Substitutions in a minibinder against a bacterial nucleotidyltransferase

The target is a bacterial nucleotidyltransferase, or possibly one domain of it: MNDKLELLTGDFERASLQLRKALQQPKDEFVRDSAIQRFEFTFELFWKVLKEFALKEGLDPRSPRSSIGTALELGVIRDEMLFLKMLESRNLASHTYLEENAEDIYAELPAFLEAMCTAVSAIKQIRERREKRSQRNG

The starting minibinder is: MSEEEMRKIAEELIAEIKKAVEEGVPDEEFSRIVEEAREKMFKLYDENLSSFAQELVYEFLAAKPELMKKYKKKKQ

This is the structural model for those sequences.
Amino acid sequence: MNDKLELLTGDFERASLQLRKALQQPKDEFVRDSAIQRFEFTFELFWKVLKEFALKEGLDPRSPRSSIGTALELGVIRDEMLFLKMLESRNLASHTYLEENAEDIYAELPAFLEAMCTAVSAIKQIRERREKRSQRNG
Amino acid sequence: MSEEEMRKIAEELIAEIKKAVEEGVPDEEFSRIVEEAREKMFKLYDENLSSFAQELVYEFLAAKPELMKKYKKKKQ
Repeated sequence: MNDKLELLTGDFERASLQLRKALQQPKDEFVRDSAIQRFEFTFELFWKVLKEFALKEGLDPRSPRSSIGTALELGVIRDEMLFLKMLESRNLASHTYLEENAEDIYAELPAFLEAMCTAVSAIKQIRERREKRSQRNG
Repeated sequence: MSEEEMRKIAEELIAEIKKAVEEGVPDEEFSRIVEEAREKMFKLYDENLSSFAQELVYEFLAAKPELMKKYKKKKQ
């Protein structure tokens, strides 16, 4: 069957491109709200990618917060506070719509997007190195 | 699950929020309805992991803020 990490990584990459496209548009309330919604899904995929990678490393985080913690332990991310701020922003976006929070969340989205992409790229590089070692040893 | 079944579920989740807007339910109940619909939508995606399910997530997420704005106006 298909590798769940590979499927989720592909979906994350597609979602991240949609978020990036939204952030490149001239800002108005529609673009802002669309970017926040795209962030909501992109982050959901992101923490599940972290979880699936952790499972392959023998760890079993069961929440977004614990998945961020194991990603730090595994060296996939370096700035834990930024990712915890992402989680807080996702929770604000998903539980209520607050006009005041929307501007603050939107302002952070470029940094959030780049941090998530960097972490997933790190995971991909680790997996590529291991696959090359496995082929040479086989 | 078929794409027709997935779409029907997604439409029902949006309809639940629309009904809550029309009824003007209390704020706490509205928040619960929206949160539960979101969780069910992401569960639908997680159980199917397909581009079609991803499209349904985006459609749901696009509809949500407009419904929340309509809810706020109704409560004024």

All structures and binding effects described here are predicted by computation, not measured.

The first step is p.Ala62Asn, in the binder's third helix, where alanine only grazes target Gln37. If this substitution is made, binding is likely to be comparable. Asn62 finds no lasting partner, which suggests a peripheral position, and the starting design remains the running best.

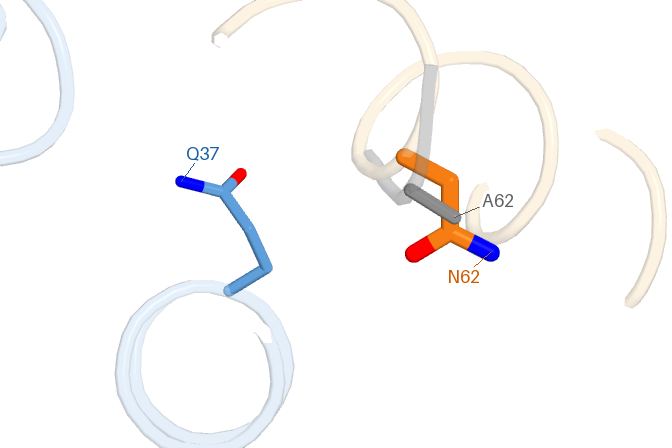
The p.Ala62Asn substitution near target Gln37, with the old side chain gray, the new one orange and target residues blue. Dashes in these pictures mark polar contacts in a single prediction; a bond that most other predictions lack is treated as absent in the text.

Also in helix 3, p.Gln54Lys is paired with p.Leu61Ile. Binder Gln54 rests against target Phe41, and Leu61 against target Gln37. The variant is predicted to bind more weakly than the running best, and is dropped. It cannot be placed reliably on the target. Lysine may be repelled by the target's nearby Arg14, or the branched isoleucine may suit the helix less well.

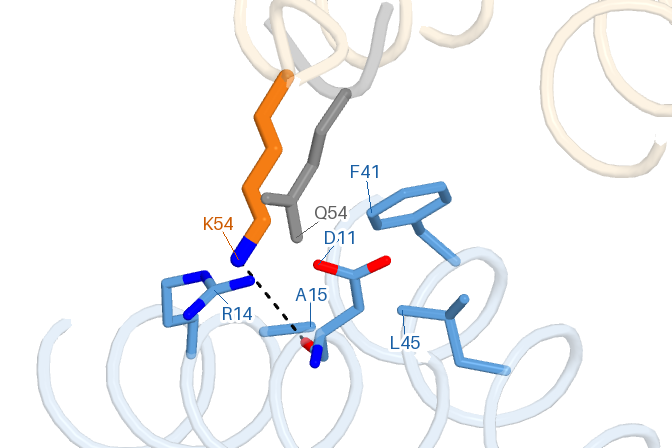
The p.Gln54Lys substitution with target Asp11, Arg14, Ala15, Phe41 and Leu45.

Next come p.Glu35Tyr in helix 2, where glutamate lies against target His95 and hydrogen-bonds to it, and p.Tyr58Lys in helix 3, where tyrosine meets target Phe41. With the running best as the baseline, the pair lowers predicted affinity and is set aside. Again no dependable binding mode emerges. Trading a ring beside Phe41 for a charge is a plausible cost, but so is disturbing the His95 bond.

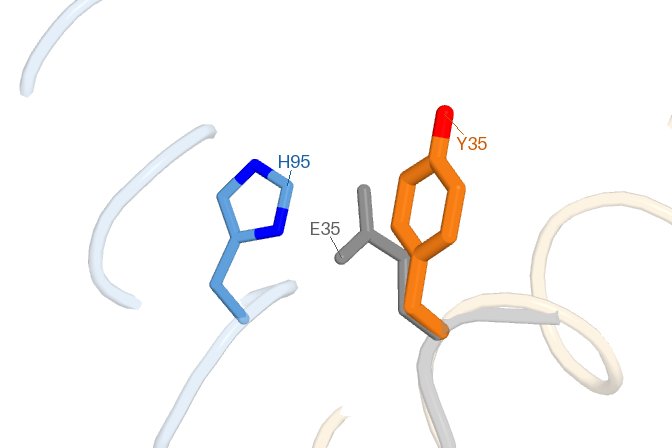
The p.Glu35Tyr substitution with target His95, the variant overlaid on the earlier pose.

The following step combines p.Leu61Tyr and p.Lys69His in helix 3. Leucine contacts target Gln37, while lysine forms a salt bridge with target Asp33. If both are made, binding is likely to be about the same, so the running best stands. Tyr61 spreads across target Gln37, Glu40 and Phe41, and binder Gln54 gains a hydrogen bond to target Arg14, but His69 loses the bridge. Gains and losses may cancel.

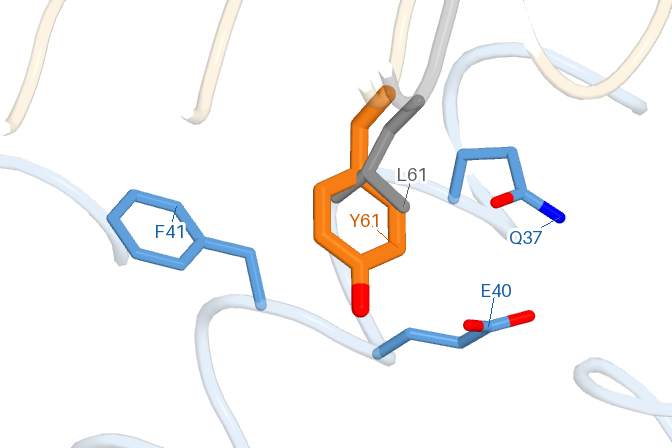
The p.Leu61Tyr substitution with target Gln37, Glu40 and Phe41.

In the loop between helices 2 and 3, p.Leu49Met replaces a leucine that just brushes target Leu8. This variant is predicted to bind more strongly, and becomes the running best. Met49 settles against target Leu7 and Leu8, although binder Tyr45 loses its packing on target Asp11. The longer, flexible side chain probably reaches a hydrophobic patch that leucine could not cover.

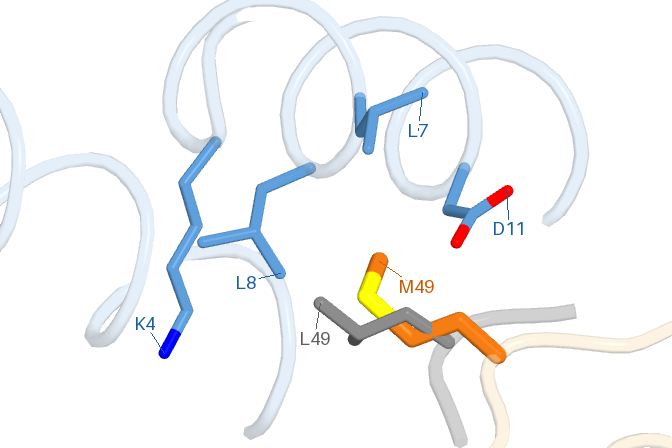
The p.Leu49Met substitution with target Lys4, Leu7, Leu8 and Asp11.

Two prolines change in p.Pro26Ser, in a loop, and p.Pro65Ala, in helix 3. Neither holds a steady target contact in the running best. Against that baseline, the pair raises predicted affinity and is carried forward. Ser26 stays clear of the target and Ala65 only skims target Gln37. Binder Lys64 gains a hydrogen bond to the backbone of target Ser94, while Leu61 leaves target Phe41. Removing a helical proline may relax the backbone, though neither substitution is tested alone.

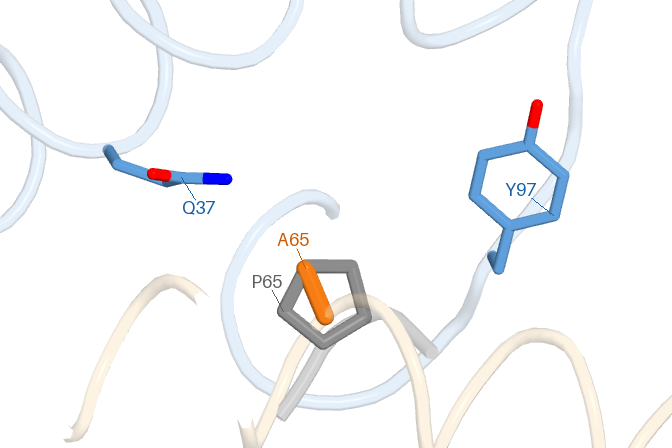
The p.Pro65Ala substitution with target Gln37 and Tyr97.

The next pair is p.Asp46Ser in helix 2 and p.Lys64Phe in helix 3. Asp46 bridges to target Lys48, and Lys64 bridges to target Glu40 alongside its Ser94 bond. If these are made, binding is likely to be much poorer, and they are not kept. Ser46 hardly reaches Lys48, Phe64 leans on target Gln37, and the binder shifts. Losing both charge pairs probably outweighs the contacts gained elsewhere.

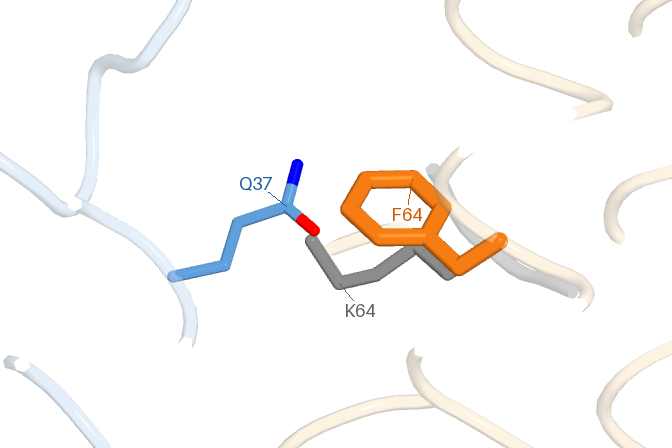
The p.Lys64Phe substitution with target Gln37, the old binder overlaid on the new pose.

Another step joins p.Phe42Leu in helix 2 with p.Leu61Thr. Binder Phe42 lies against target Phe41 and Glu44, and Leu61 now against target Gln37 and Glu40. The variant is expected to bind far more weakly than the running best, which stays. Leu42 keeps the same partners, but Thr61 gives up Glu40, and binder Glu35 no longer packs on target His95. Both side chains shrink, so the interface may be less well filled.

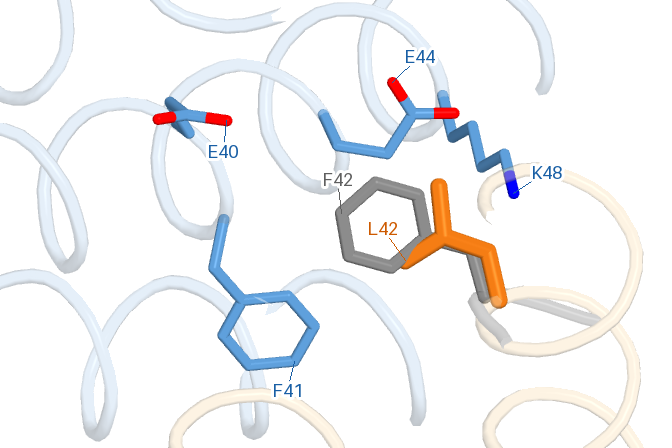
The p.Phe42Leu substitution with target Glu40, Phe41, Glu44 and Lys48.

Arginine enters helices 2 and 3 through p.Tyr45Arg and p.Lys72Arg. Tyr45 touches target Asp11 and Phe41, hydrogen-bonding to the former, while Lys72 faintly contacts target Tyr97 and Leu98. The pair keeps predicted affinity near baseline and is not adopted. Arg45 bridges to Asp11 and still meets Phe41, so it appears to fill both of tyrosine's roles. Arg72 bonds to the Tyr97 backbone and rests on Leu98, without evident net benefit.

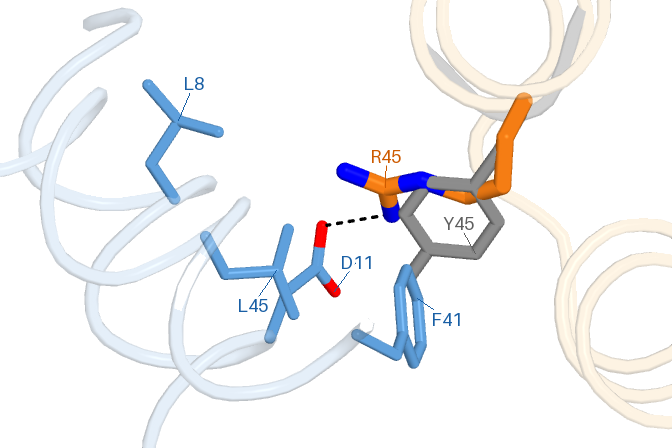
The p.Tyr45Arg substitution with target Leu8, Asp11, Phe41 and Leu45.

Within helix 2, p.Phe42Lys and p.Asp46Tyr replace the ring on target Phe41 and Glu44 and the partner of target Lys48. If both are made, binding is likely to be far poorer, and the running best is unchanged. No trustworthy pose results. A charge beside the target's ring and a lost salt bridge could each be responsible.

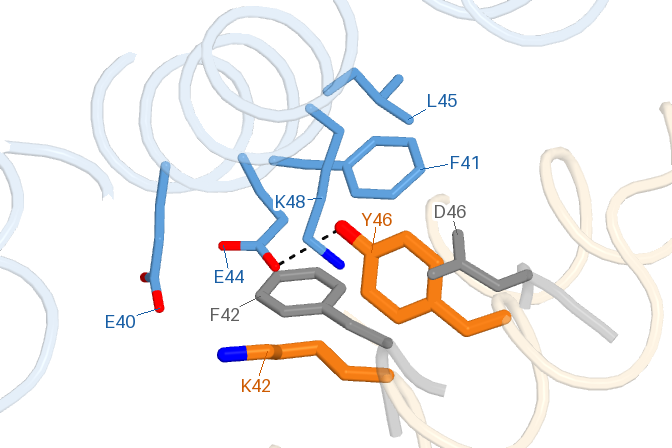
The p.Phe42Lys and p.Asp46Tyr substitutions with target Glu40, Phe41, Glu44, Leu45 and Lys48.

In helix 3, p.Ala62Ser alters the light touch on target Gln37, and p.Lys64Tyr replaces the lysine that engages target Glu40 and Ser94. This variant is predicted to bind much more weakly, and is discarded. Ser62 grazes target Arg38 and Tyr64 lies on Gln37, while binder Glu35 releases target His95 and Met49 releases target Leu7. Lysine's polar bonds may be holding this pose in place.

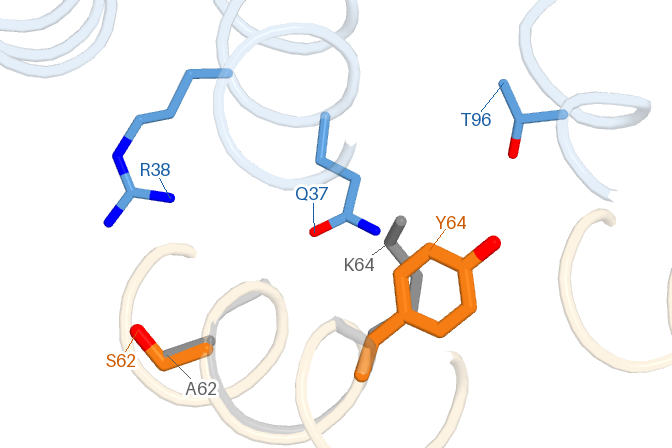
The p.Lys64Tyr and p.Ala62Ser substitutions with target Gln37, Arg38 and Thr96, the old binder overlaid on the new pose.

Back in helix 2 are p.Arg38Lys and p.Phe42Tyr. Binder Arg38 bridges to target Glu44 but sits near the like-charged target Arg90, and Phe42 covers target Phe41 and Glu44. Relative to the running best, the pair lowers predicted affinity and is left behind. Lys38 hydrogen-bonds to target Ser94 but loses the bridge and remains near Arg90. Tyr42 keeps only Glu44. Either loss might explain the decline.

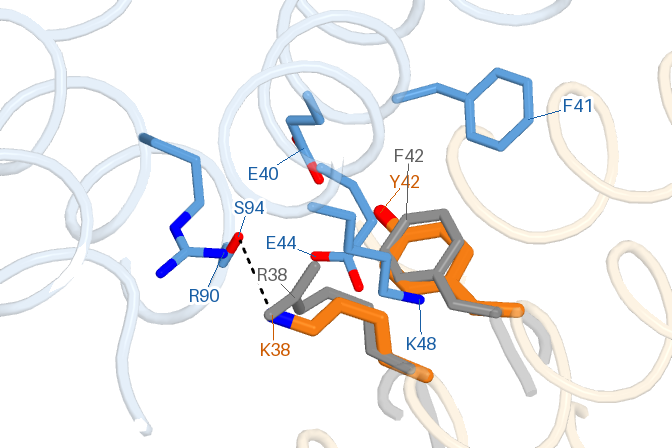
The p.Phe42Tyr and p.Arg38Lys substitutions with target Glu40, Phe41, Glu44, Lys48, Arg90 and Ser94.

The same Phe42 contacts, and the Asp46 bridge to target Lys48, are involved in p.Phe42Val with p.Asp46Glu. If these are made, binding is likely to be much poorer, so neither is retained. Glu46 preserves the bridge, whereas Val42 touches target Glu44 but falls short of Phe41. That points toward the missing ring, without proving it.

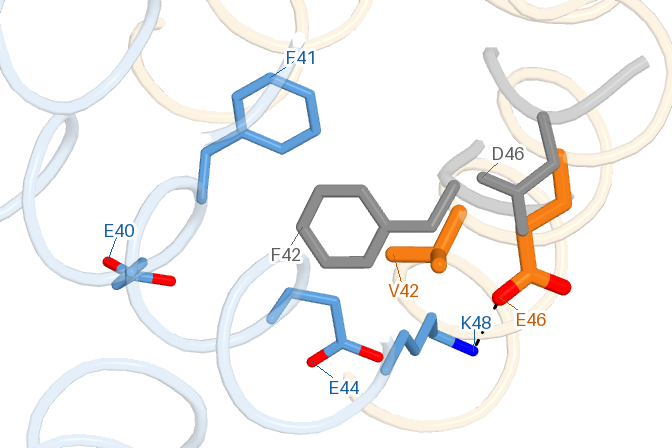
The p.Phe42Val and p.Asp46Glu substitutions with target Glu40, Phe41, Glu44 and Lys48.

On its own, p.Lys64Val replaces the side chain bonded to target Glu40 and the Ser94 backbone. The variant is expected to bind far more weakly than the running best, and is rejected. Val64 has no stable contact, and binder Arg38 switches from target Glu44 to Glu40. This isolates position 64: in the present pose, it appears to need lysine's reach and charge.

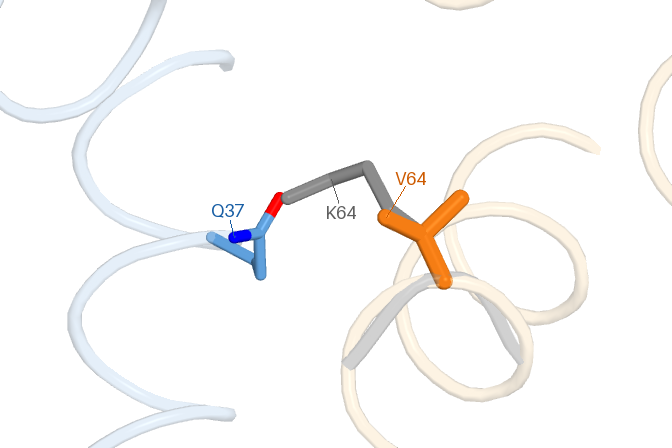
The p.Lys64Val substitution with target Gln37, the old binder overlaid on the new pose.

Now p.Phe42Tyr, at the ring on target Phe41 and Glu44, accompanies p.Ala62Val, at the edge of target Gln37. Together they lower predicted affinity from baseline and are not taken up. Both positions keep their partners, and binder Leu61 slips off Gln37. These contacts explain little, though tyrosine's hydroxyl may be awkward to accommodate.

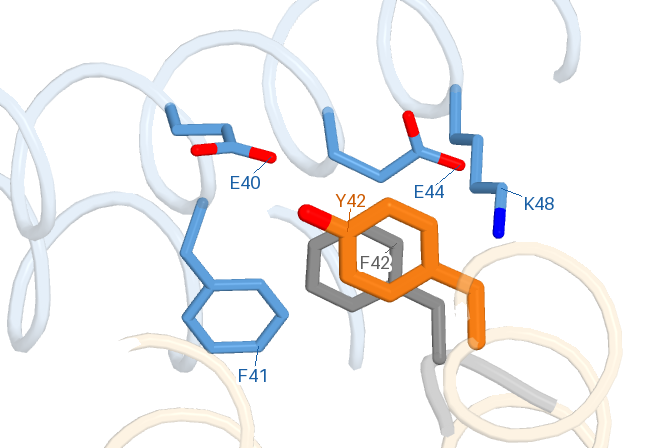
The p.Phe42Tyr substitution with target Glu40, Phe41, Glu44 and Lys48.

The next step couples p.Glu16Ala, at a helix 1 position with no steady target contact, with p.Gln54Leu, where glutamine rests on target Phe41. If both are made, binding is likely to be better, and this becomes the running best. Ala16 remains off the interface, while Leu54 lies against target Arg14 and Phe41. The binder shifts, bringing Ala65 onto target Phe30 and Lys64 onto target Gln37, but breaking the bonds from Glu35 to target His95 and from Arg38 to target Glu44. Leucine plausibly suits the ring and arginine's nonpolar stem, although Ala16 may contribute indirectly.

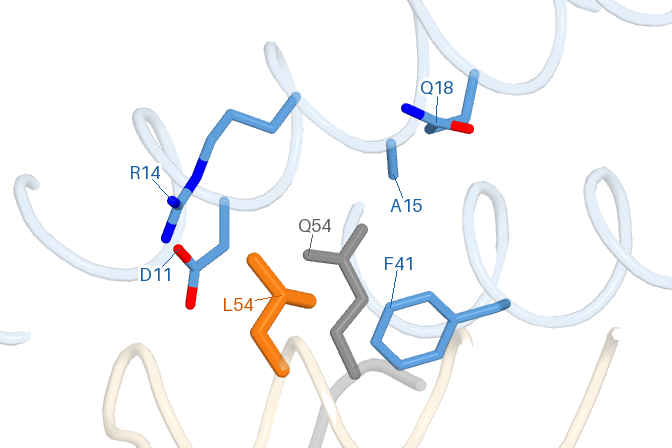
The p.Gln54Leu substitution with target Asp11, Arg14, Ala15, Gln18 and Phe41.

On this new background, p.Lys64Val replaces a lysine that touches target Gln37 and bridges to target Glu40. The variant is predicted to bind on par with the running best, which is retained. Val64 keeps the Gln37 contact, and binder Arg38 and Met68 gain packing on target Glu40 and Asp33, respectively. Lysine has no Ser94 bond to lose here, and valine now reaches the target, which may explain why a previously costly substitution is tolerated.

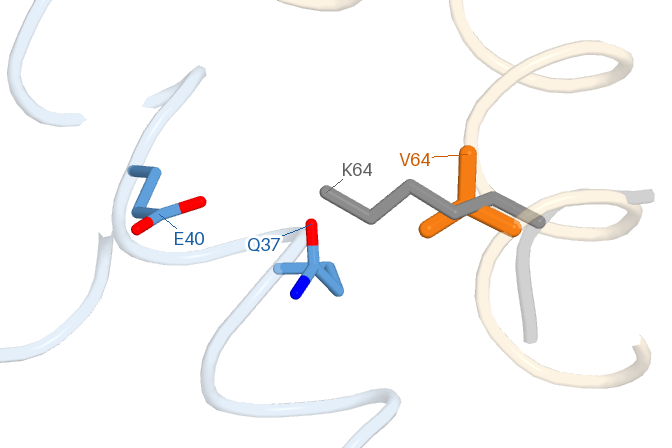
The p.Lys64Val substitution with target Gln37 and Glu40.

Then p.Arg38Lys is tried with p.Glu66Thr in helix 3. Binder Arg38 now bridges to target Glu40, and Glu66 lies on target Phe30. With the running best as the baseline, the pair lowers predicted affinity and is dropped. Lys38 exchanges the bridge for a hydrogen bond to target Ser94, and the shorter Thr66 scarcely reaches Phe30. Both losses may matter.

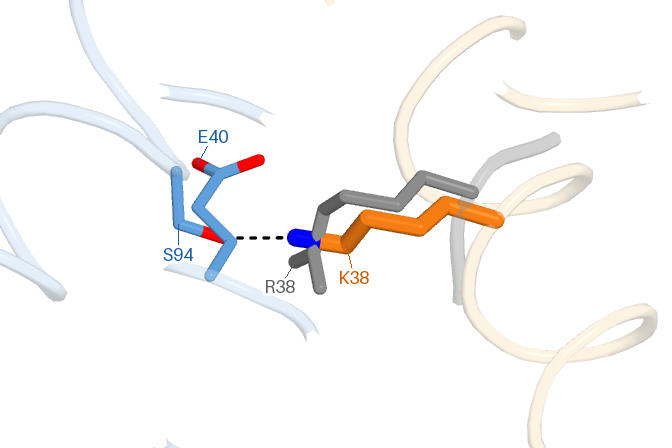
The p.Arg38Lys substitution with target Glu40 and Ser94.

A further step pairs p.Arg38Lys, at the bridge to target Glu40, with p.Tyr58Phe, where tyrosine contacts target Gln18 and Phe41. If both are made, binding is likely to be better, and the pair is carried forward. This time Lys38 holds both Glu40 and target Ser94. Phe58 extends its contacts to target Arg14 and Ala15, and binder Ser51 gains a hydrogen bond to Arg14, although Glu35 approaches the like-charged Glu40. Shedding the hydroxyl may let the ring sit more snugly, but the credit cannot be divided.

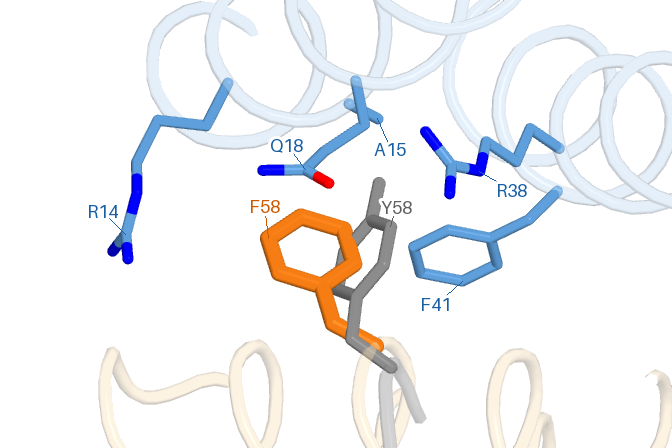
The p.Tyr58Phe substitution with target Arg14, Ala15, Gln18, Arg38 and Phe41.

That variant is the best overall, with a confidently modelled interface and predicted binding far better than at the start. It carries p.Glu16Ala, p.Pro26Ser, p.Arg38Lys, p.Leu49Met, p.Gln54Leu, p.Tyr58Phe and p.Pro65Ala.

Its sequence is: MSEEEMRKIAEELIAAIKKAVEEGVSDEEFSRIVEEAKEKMFKLYDENMSSFALELVFEFLAAKAELMKKYKKKKQ

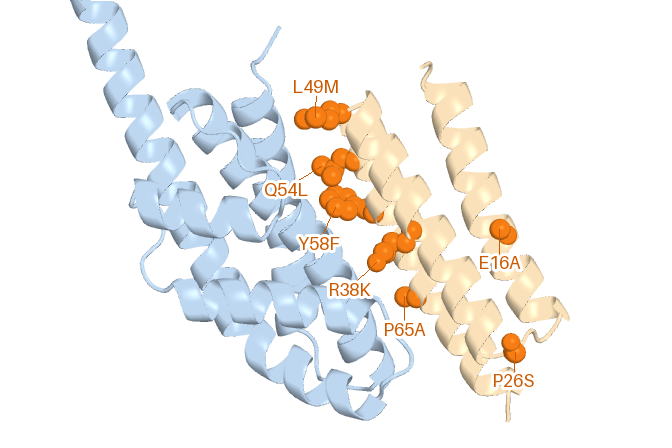
The final complex, with the target pale blue, the binder pale orange and side chains that differ from the start as orange spheres.

The predictions favor a largely nonpolar cluster around target Phe41, made of binder Phe42, Tyr45, Leu54, Val57 and Phe58, with Leu54 and Phe58 also covering target Arg14. They favor a long, flexible hydrophobic residue at binder position 49 for target Leu8, and alanine at 65 beside target Phe30. Around these, the preferred design places complementary polar groups: Tyr45 for target Asp11, Asp46 for target Lys48, Ser51 and Glu55 for target Arg14, and Lys72 for target Asp33 and Glu99. Lysine at binder position 38 is part of an improved design only when it keeps a bridge to target Glu40.

The predictions discourage replacing binder Phe42, placing lysine at 54 or 58, and removing the negative charge at 46, although all of that evidence comes from paired substitutions. Binder Lys64 matters greatly in one modelled pose and little in another, so a substitution is worth reassessing whenever the binder shifts.